Side chain choices in a minibinder against a betaproteobacterial acyltransferase

An arginine sits on a loop of the target, an acyltransferase from Betaproteobacteria, and places a positive charge close to a phenylalanine ring. Nearby, a target helix offers a mixture of small nonpolar and polar side chains. A 67-residue minibinder lays two helices across this surface.

Target sequence: MPEPVTRSFDTWSDYRSALLEMLGQAQSTLLLADPDLRETGFESSAGVEALTALLQRSAQPLAIRILLKDAAYLEQHCPRLLGLLARFSQRMVVRVASDVRAVPDAPFAIADGKDLVIRFHHERARGKHCTDDPQSTSVHVAQFETLWTSGETGPNGVQLGL

Starting binder sequence: SEEKKKAIEKLIIVSLKYLAREIQKTAKELAKAKKGSEGAKKIRAKLEDLKDEFEILKKFLQEVRAQ

Modelled complex:
Amino acid sequence: MPEPVTRSFDTWSDYRSALLEMLGQAQSTLLLADPDLRETGFESSAGVEALTALLQRSAQPLAIRILLKDAAYLEQHCPRLLGLLARFSQRMVVRVASDVRAVPDAPFAIADGKDLVIRFHHERARGKHCTDDPQSTSVHVAQFETLWTSGETGPNGVQLGL
Amino acid sequence: SEEKKKAIEKLIIVSLKYLAREIQKTAKELAKAKKGSEGAKKIRAKLEDLKDEFEILKKFLQEVRAQ
């Protein structure tokens, strides 16, 4: 097993770079728990390109799952991401948390169940990027799955036609 | 399910125990570091990060137990 590597960061630019680096190396899945998508850089040209590349490279039927507290920024300011969600509507899904109080104040992203980028508080850039650390990552996977189960369909989500 | 809740609790507790050991180890490193050095500053920052992670998971455990 590869040795876990952890690197700290404390600027918004370094946070966005860590996400982009992790996303570029991801082969199968991305999970993101974030308040609103304002700070991730996913709407940038580079962010959209990296998300698209993951969707094209992954064999998983559901490759990208995003859980938000609030979808307004995505709906109003993220036309590139909305286009991607429409294009890959079964492979990339957004939900909105039904209980905002249960959503942790620490936004996080997980790639392939083993790589983690987490900020320790939603108002601050400070956090860490762990690579090849499935043990510490798995607790955040469990946190994500707990919240995801009760989430409500978000923008360009699966429409229940029944 | 109760089985899934128990598994999640166990996972959180294992993670908290790991963080507690890392906090203790990092605090010992800080105590040995030269006061005011760049090395001491890095160790102190790492210690604060570990404590923040511990609090994040402690809150998650409280929420799981409250269900």
């Amino acid at each position: 097993m590869p040795e876990p590597v952890t690197r700290s960061f404390d600027t918004w630019s370094d946070y966005r770079s860590a996400l982009l680096e992790m996303l570029g190396q991801a082969q199968s899945t991305l999970l993101l728990a974030d308040p609103d998508l304002r700070e991730t850089g996913f709407e940038s040209s580079a962010g959209v390109e990296a998300l698209t590349a993951l969707l094209q490279r992954s064999a998983q039927p559901l490759a990208i799952r995003i859980l938000l507290k609030d979808a307004a920024y995505l709906e109003q300011h993220c036309p590139r991401l909305l286009g991607l969600l429409a294009r890959f509507s079964q492979r990339m899904v957004v939900r909105v948390a039904s209980d905002v109080r249960a959503v942790p104040d620490a936004p996080f992203a997980i790639a392939d169940g083993k790589d983690l980028v987490i900020r320790f508080h939603h108002e601050r850039a400070r956090g860490k990027h762990c690579t090849d650390d499935p043990q510490s990552t798995s607790v955040h996977v469990a946190q994500f799955e707990t919240l995801w189960t009760s989430g409500e369909t978000g923008p360009n989500g699966v429409q229940l036609g029944l | 399910s109760e089985e899934k809740k128990k598994a999640i609790e166990k996972l959180i507790i294992v993670s908290l125990k790991y963080l507690a050991r890392e906090i203790q180890k990092t605090a010992k490193e800080l105590a040995k570091a030269k006061k005011g050095s760049e090395g001491a500053k890095k160790i102190r920052a790492k210690l604060e990060d570990l404590k923040d992670e511990f609090e994040i998971l402690k809150k998650f455990l409280q929420e799981v137990r409250a269900q």

All structures and effects here are computed rather than measured, with each effect resting on how a structure prediction model rates the interface.

At the start, the binder's first helix rests Ile8 and Leu11 against the target helix that carries Ser138, Val139 and Ala142. Its second helix presents Asp49, Asp52 and Glu53 to target Phe120, Arg126 and Lys128, then continues with the nonpolar Ile56, Leu57 and Phe60. Each variant is made from the best design so far, the incumbent, and is compared with it.

The first variant changes serine 15 to arginine in the binder's first helix, where the serine only grazes target Val139. Predicted affinity is higher, and this becomes the incumbent. Arg15 lies against target Val139 and Ser136 and forms a hydrogen bond with Ser136. Its reach probably outweighs the cost of approaching the positive target Lys128.

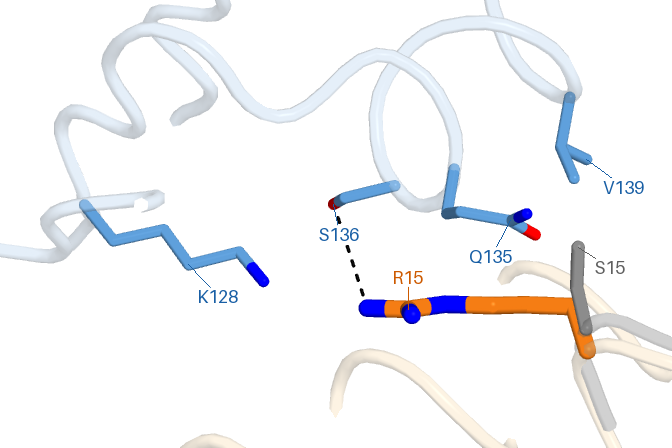
Serine 15 (gray) to arginine (orange), with target Lys128, Gln135, Ser136 and Val139 in blue. Each close-up shows one of several predicted models, with close polar atoms joined by dashes; a bond that most other predictions lack is treated as absent in the text.

In the second helix, glutamate 48 to methionine comes with aspartate 49 to lysine. Both acids form salt bridges with target Arg126, and Asp49 also touches target Phe120 and hydrogen bonds to target Ser8. The predicted effect is strongly negative. The binder cannot be placed with confidence, so its new contacts are unknown. Removing two acids and adding a positive charge beside an arginine is a plausible cause.

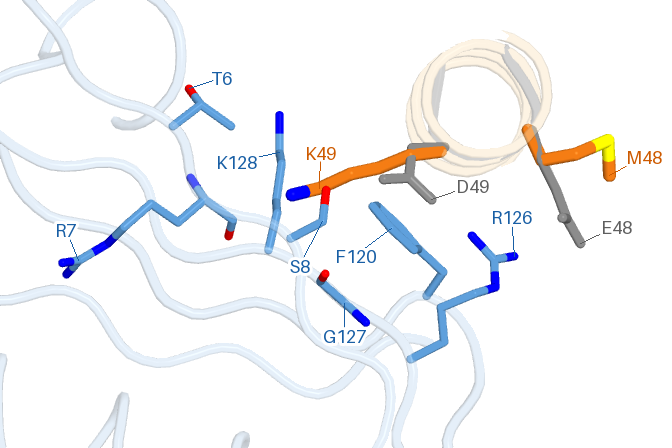
Glutamate 48 to methionine and aspartate 49 to lysine, overlaid on the incumbent's pose near target Ser8, Phe120 and Arg126.

Leucine 11 to arginine is paired with arginine 15 to glutamate. Both old side chains rest on target Val139, and Arg15 bonds to target Ser136. Predicted affinity is lower. Arg11 meets target Ser138 instead of Val139, while Glu15 keeps the packing but lacks the hydrogen bond. Either loss could be responsible.

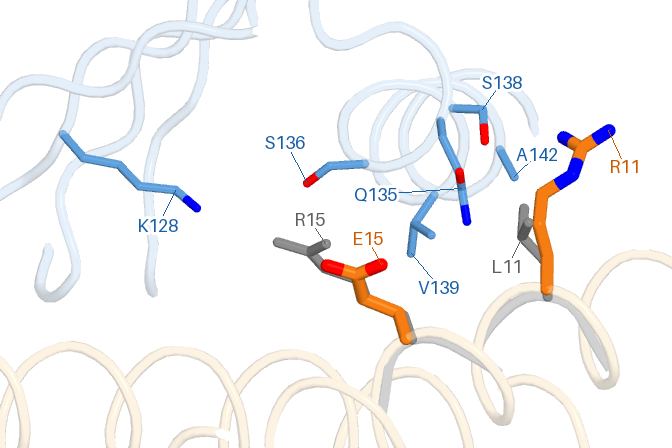
Leucine 11 to arginine and arginine 15 to glutamate, with target Lys128, Ser136, Ser138 and Val139.

Glutamate 48 to lysine, on its own, reverses the charge of a residue that lies along target Arg126 in a salt bridge. The predicted effect is positive, and Lys48 is carried forward. The lysine still lies against the arginine, now with like charges close together, so the contacts do not explain the gain.

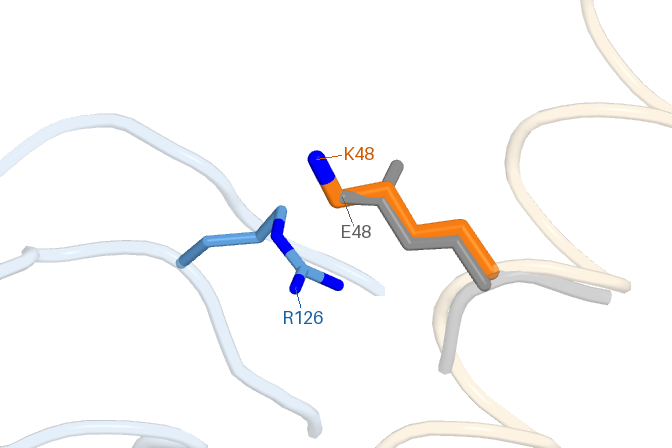
Glutamate 48 to lysine beside target Arg126.

Another variant changes isoleucine 12 to valine in the first helix and glutamine 67 to methionine at the binder's tail. The old residues only brush target Val139 and Thr146, respectively. Predicted affinity is higher, and both changes join the incumbent. Val12 remains peripheral, Met67 settles on target Thr146, and binder Ile8 regains contact with target Ala142. Methionine may suit the threonine's methyl group, although neither change is tested alone.

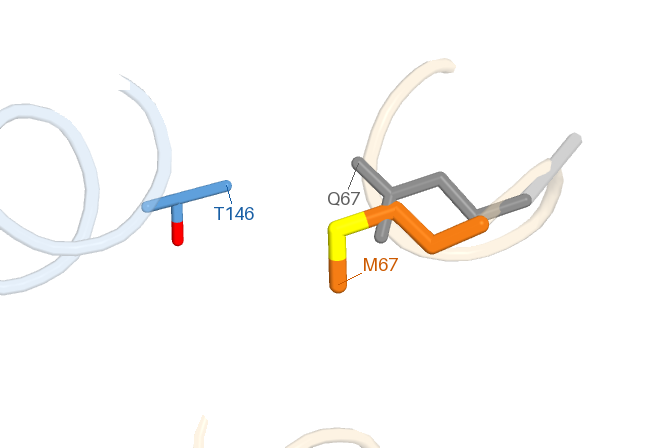
Glutamine 67 to methionine beside target Thr146.

Aspartate 52 to tryptophan and glutamate 53 to aspartate alter the middle of the second helix. Asp52 touches target Phe120 and pairs with target Arg126, while Glu53 pairs with target Lys128. Here predicted affinity is much lower. Asp53 keeps its salt bridge, but Trp52 retains only the Phe120 contact, and binder Lys48 parts from Arg126. A bulky ring probably cannot stand in for the acid, though shortening residue 53 may also matter.

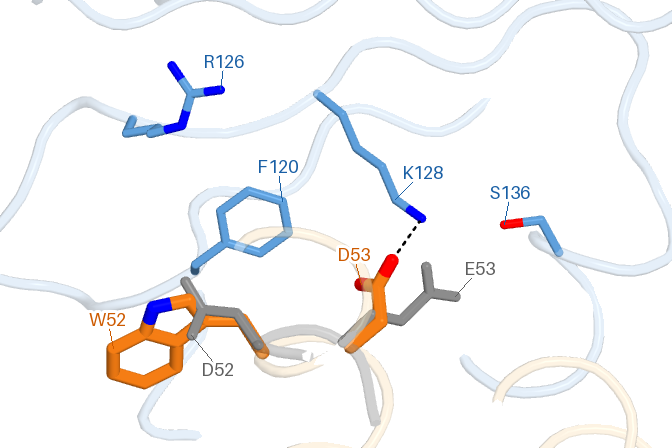
Aspartate 52 to tryptophan and glutamate 53 to aspartate, with target Phe120, Arg126 and Lys128.

Lysine 48 to glutamine is combined with leucine 57 to phenylalanine, replacing residues that lean on target Arg126 and Val139, respectively. The result is a large negative predicted effect. Gln48 hardly reaches the arginine, and Phe57 contacts target His140 as well as Val139. The ring may crowd the target helix, but its effect cannot be separated from the lost packing at binder position 48.

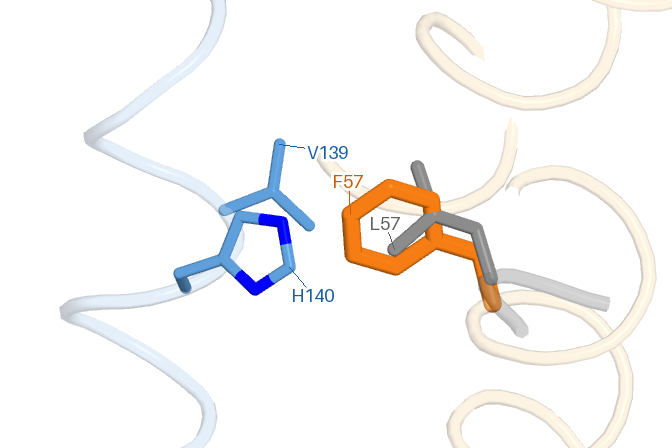
Leucine 57 to phenylalanine, with target Val139 and His140.

Isoleucine 8 to histidine comes with isoleucine 56 to methionine. Ile8 sits on target Ala142, and Ile56 on target Ala106 and Phe120. Predicted affinity is far lower. His8 adds hydrogen bonds to target Thr146 and the backbone of target Gln143, while Met56 exchanges Phe120 for target Ile118. Binder Leu11 and Leu57 both leave target Val139, and binder Arg15 loses its hydrogen bond, suggesting that the new contacts come at the price of a shifted interface.

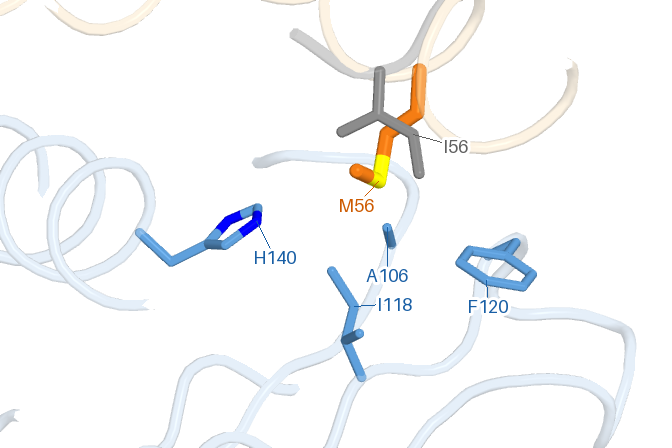
Isoleucine 56 to methionine among target Ala106, Ile118, Phe120 and His140.

Leucine 57 to valine and phenylalanine 60 to tryptophan change neighbors on the second helix, which in the incumbent contact target Val139 and Gln143, respectively. This pair has a positive predicted effect and is kept. Val57 scarcely reaches Val139, while Trp60 spans target Gln143 and Thr146. The smaller residue may ease the fit between the helices, or the larger ring may cover useful surface.

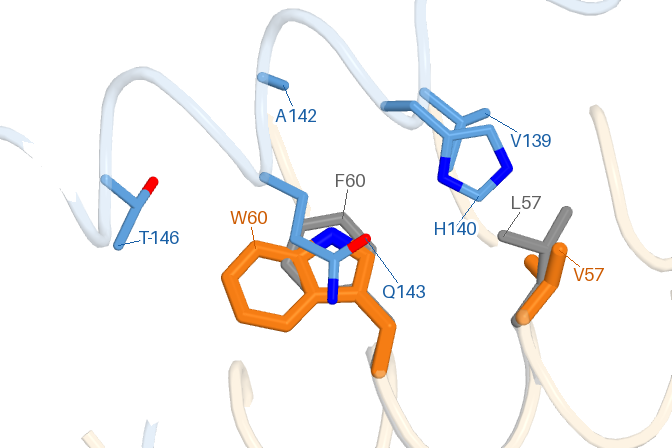
Leucine 57 to valine and phenylalanine 60 to tryptophan, with target Val139, Gln143 and Thr146.

Arginine 15 to tyrosine replaces the side chain that covers target Ser136 and Val139 and bonds to the serine. Predicted affinity is much lower, so Arg15 stays. Tyr15 makes those same contacts and adds target Gln135, which leaves the loss without a clear explanation. A rigid ring may simply fit less well than a flexible chain.

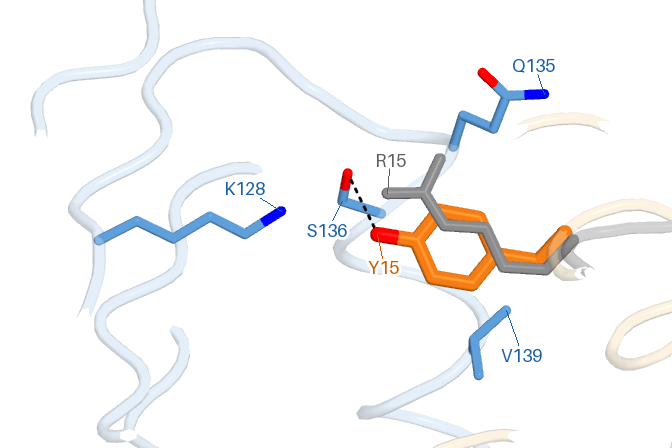
Arginine 15 to tyrosine, with target Lys128, Gln135, Ser136 and Val139.

Tryptophan 60 to phenylalanine restores the smaller ring where the indole lies over target Gln143 and Thr146. The predicted effect is roughly neutral, and the incumbent keeps Trp60. Phe60 contacts target Val139, Ala142 and Gln143, and binder Val57 closes onto Val139. Since either ring serves, the earlier gain from changing positions 57 and 60 together probably owes more to the valine.

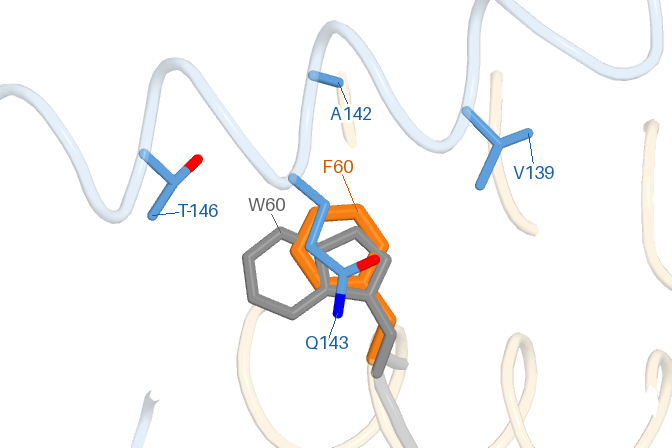
Tryptophan 60 to phenylalanine, with target Val139, Ala142, Gln143 and Thr146.

Arginine 15 to serine is made together with tryptophan 60 to isoleucine. The arginine engages target Ser136 and Val139, and the tryptophan target Gln143 and Thr146. The predicted effect is sharply negative. Ser15 only skims the target, while Ile60 touches Val139 and Gln143. Serine has already compared poorly with arginine at position 15 and likely explains part of the drop, leaving the cost of losing the ring uncertain.

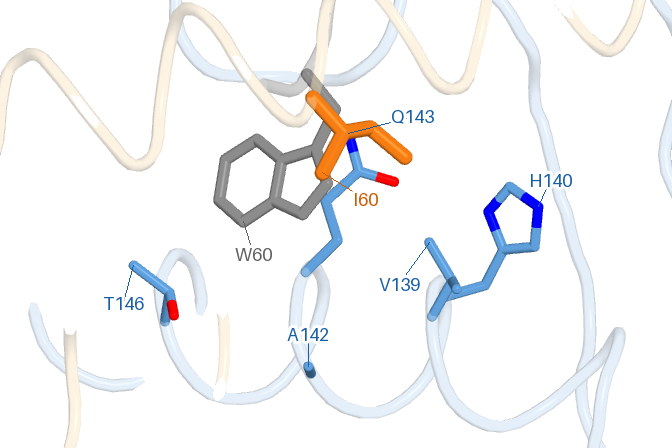
Tryptophan 60 to isoleucine, with target Val139, Gln143 and Thr146.

Isoleucine 8 to glycine removes the side chain resting on target Ala142. Predicted affinity is essentially unchanged, and Ile8 is retained. Gly8 has no consistent partner, while binder Trp60 picks up target Leu147. The Ala142 contact appears dispensable, or the new contact makes up for it.

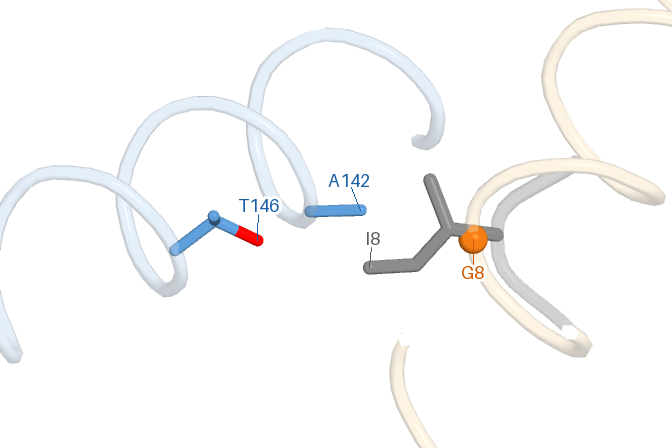
Isoleucine 8 to glycine, with target Ala142 and Thr146.

Aspartate 49 to tryptophan replaces the acid that links target Ser8, Phe120 and Arg126. This single change leaves predicted affinity far lower. No reliable binding arrangement emerges. The likely reason is that tryptophan gives up the salt bridge and brings a large ring into a polar spot fitted to a short carboxylate.

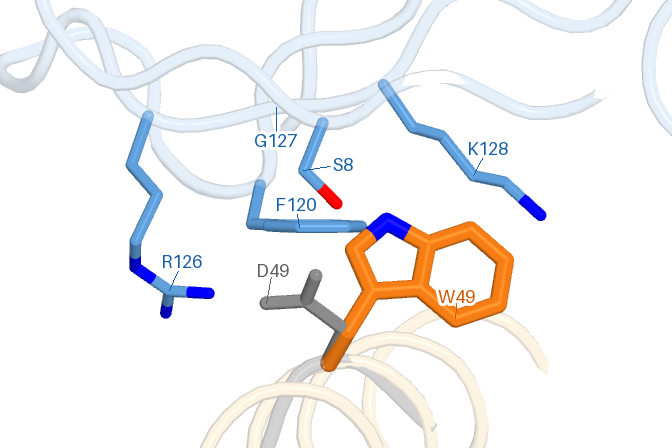
Aspartate 49 to tryptophan, overlaid on the incumbent's pose near target Ser8, Phe120 and Arg126.

Isoleucine 8 to histidine now appears with isoleucine 56 to valine. As before, Ile8 meets target Ala142, and Ile56 meets target Ala106 and Phe120. The predicted effect is negligible, and the incumbent stands. His8 keeps Ala142 and bonds to target Thr146, while Val56 holds both of the isoleucine's partners. This points to methionine as the likelier problem in the earlier His8 variant, although the incumbent has changed in between.

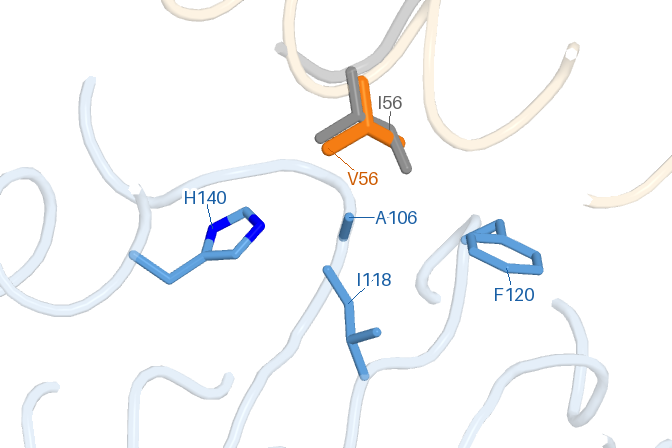
Isoleucine 56 to valine among target Ala106, Ile118, Phe120 and His140.

Leucine 11 to proline accompanies lysine 59 to glutamine. Leu11 covers target Ser138 and Val139, and Lys59, in the second helix, forms a salt bridge with target Asp105. Predicted affinity is lower. Both new residues make only glancing contact, and binder Ile8 leaves target Ala142. Lost packing, proline's tendency to distort helices and the missing charge pair could each contribute.

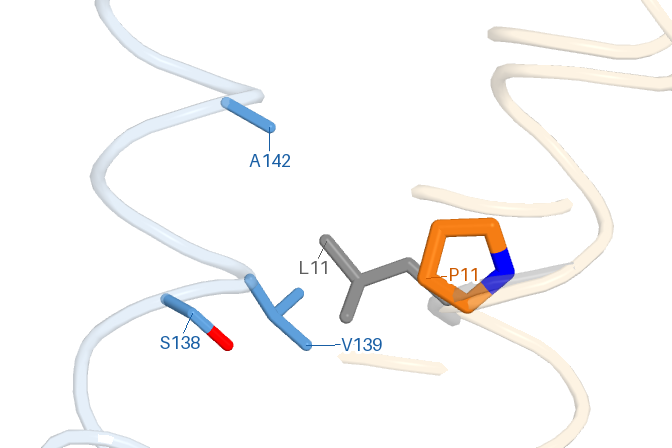
Leucine 11 to proline, with target Ser138, Val139 and Ala142.

Valine 12 to tyrosine is paired with lysine 59 to arginine. The valine just brushes target Val139, while the lysine pairs with target Asp105. Together they have a negative predicted effect. Tyr12 lies on target Val139 and Ala142 and bonds to the side chain and backbone of target Gln143. Binder Trp60 moves from target Thr146 toward Phe108, Val139 and His140, and Arg59 loses the salt bridge despite its charge. The rearrangement or the lost pair may cost more than the tyrosine adds.

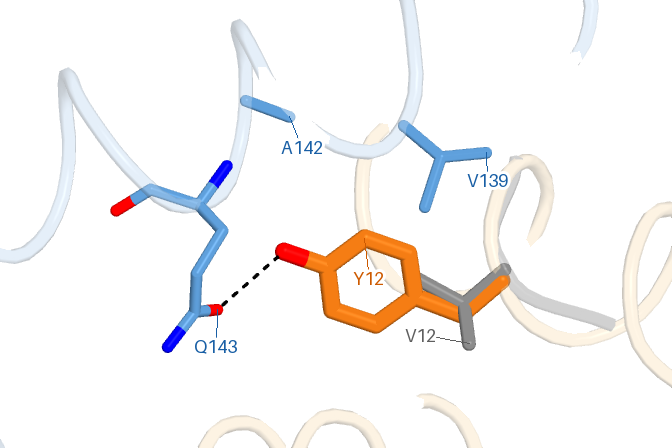
Valine 12 to tyrosine, with target Val139, Ala142 and Gln143.

Aspartate 49 to leucine and aspartate 52 to leucine put nonpolar groups of similar shape in place of two acids that contact target Phe120 and Arg126. Predicted affinity is much lower. Both leucines still touch Phe120, and Leu49 touches Arg126, but both salt bridges and the hydrogen bond to target Ser8 are gone. This patch seems to need polar pairing as well as packing.

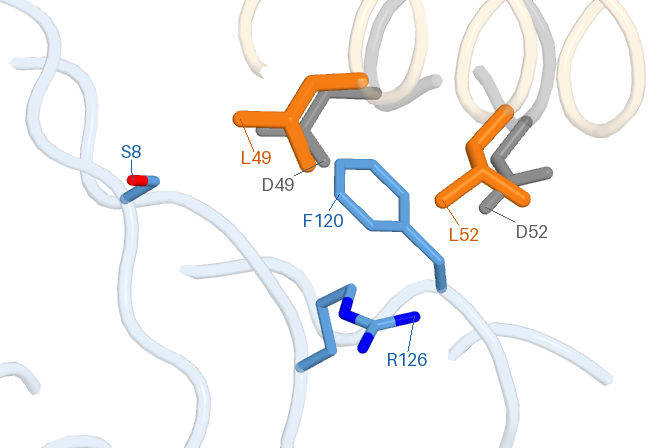
Aspartate 49 to leucine and aspartate 52 to leucine, with target Ser8, Phe120 and Arg126.

The best design overall is the incumbent carrying Val12, Arg15, Lys48, Val57, Trp60 and Met67, and its predicted affinity is far higher than that of the start. Its interface is modelled with confidence.

Final binder sequence: SEEKKKAIEKLVIVRLKYLAREIQKTAKELAKAKKGSEGAKKIRAKLKDLKDEFEIVKKWLQEVRAM

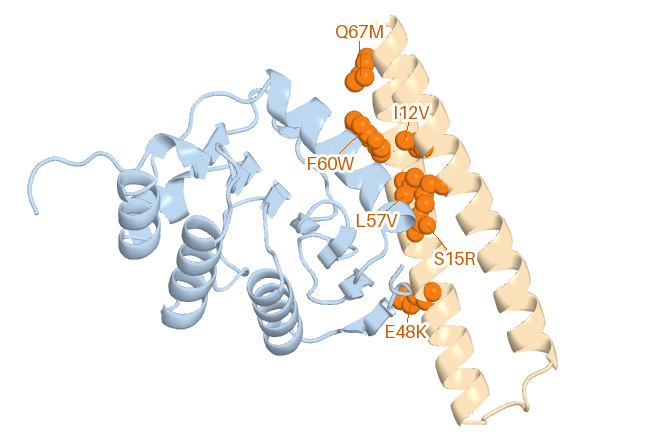
The whole final complex, with the target pale blue, the binder pale orange and side chains that differ from the start as orange spheres.

For this target, the predictions favor short acids at binder positions 49 and 52, where they lie against target Phe120 and pair with target Arg126. Every variant that replaces either has much lower predicted affinity. Binder Glu53 and Lys59 add salt bridges to target Lys128 and Asp105, though neither is tested alone. Charge matching has its limits, since lysine is preferred to glutamate at binder position 48, right beside the target arginine.

Along the target helix, the predictions favor arginine at binder position 15, reaching target Ser136 and Val139, and accept either tryptophan or phenylalanine at position 60. With less certainty, because the evidence comes from paired changes, they favor leucine at 11, isoleucine or valine at 56, small nonpolar residues at 12 and 57, and methionine at 67. Position 8 is tolerant. The choices to avoid are nonpolar or positive replacements for the two aspartates, serine or tyrosine at 15, and probably proline at 11, methionine at 56 and aromatic rings at 12 or 57, even where those rings add contacts.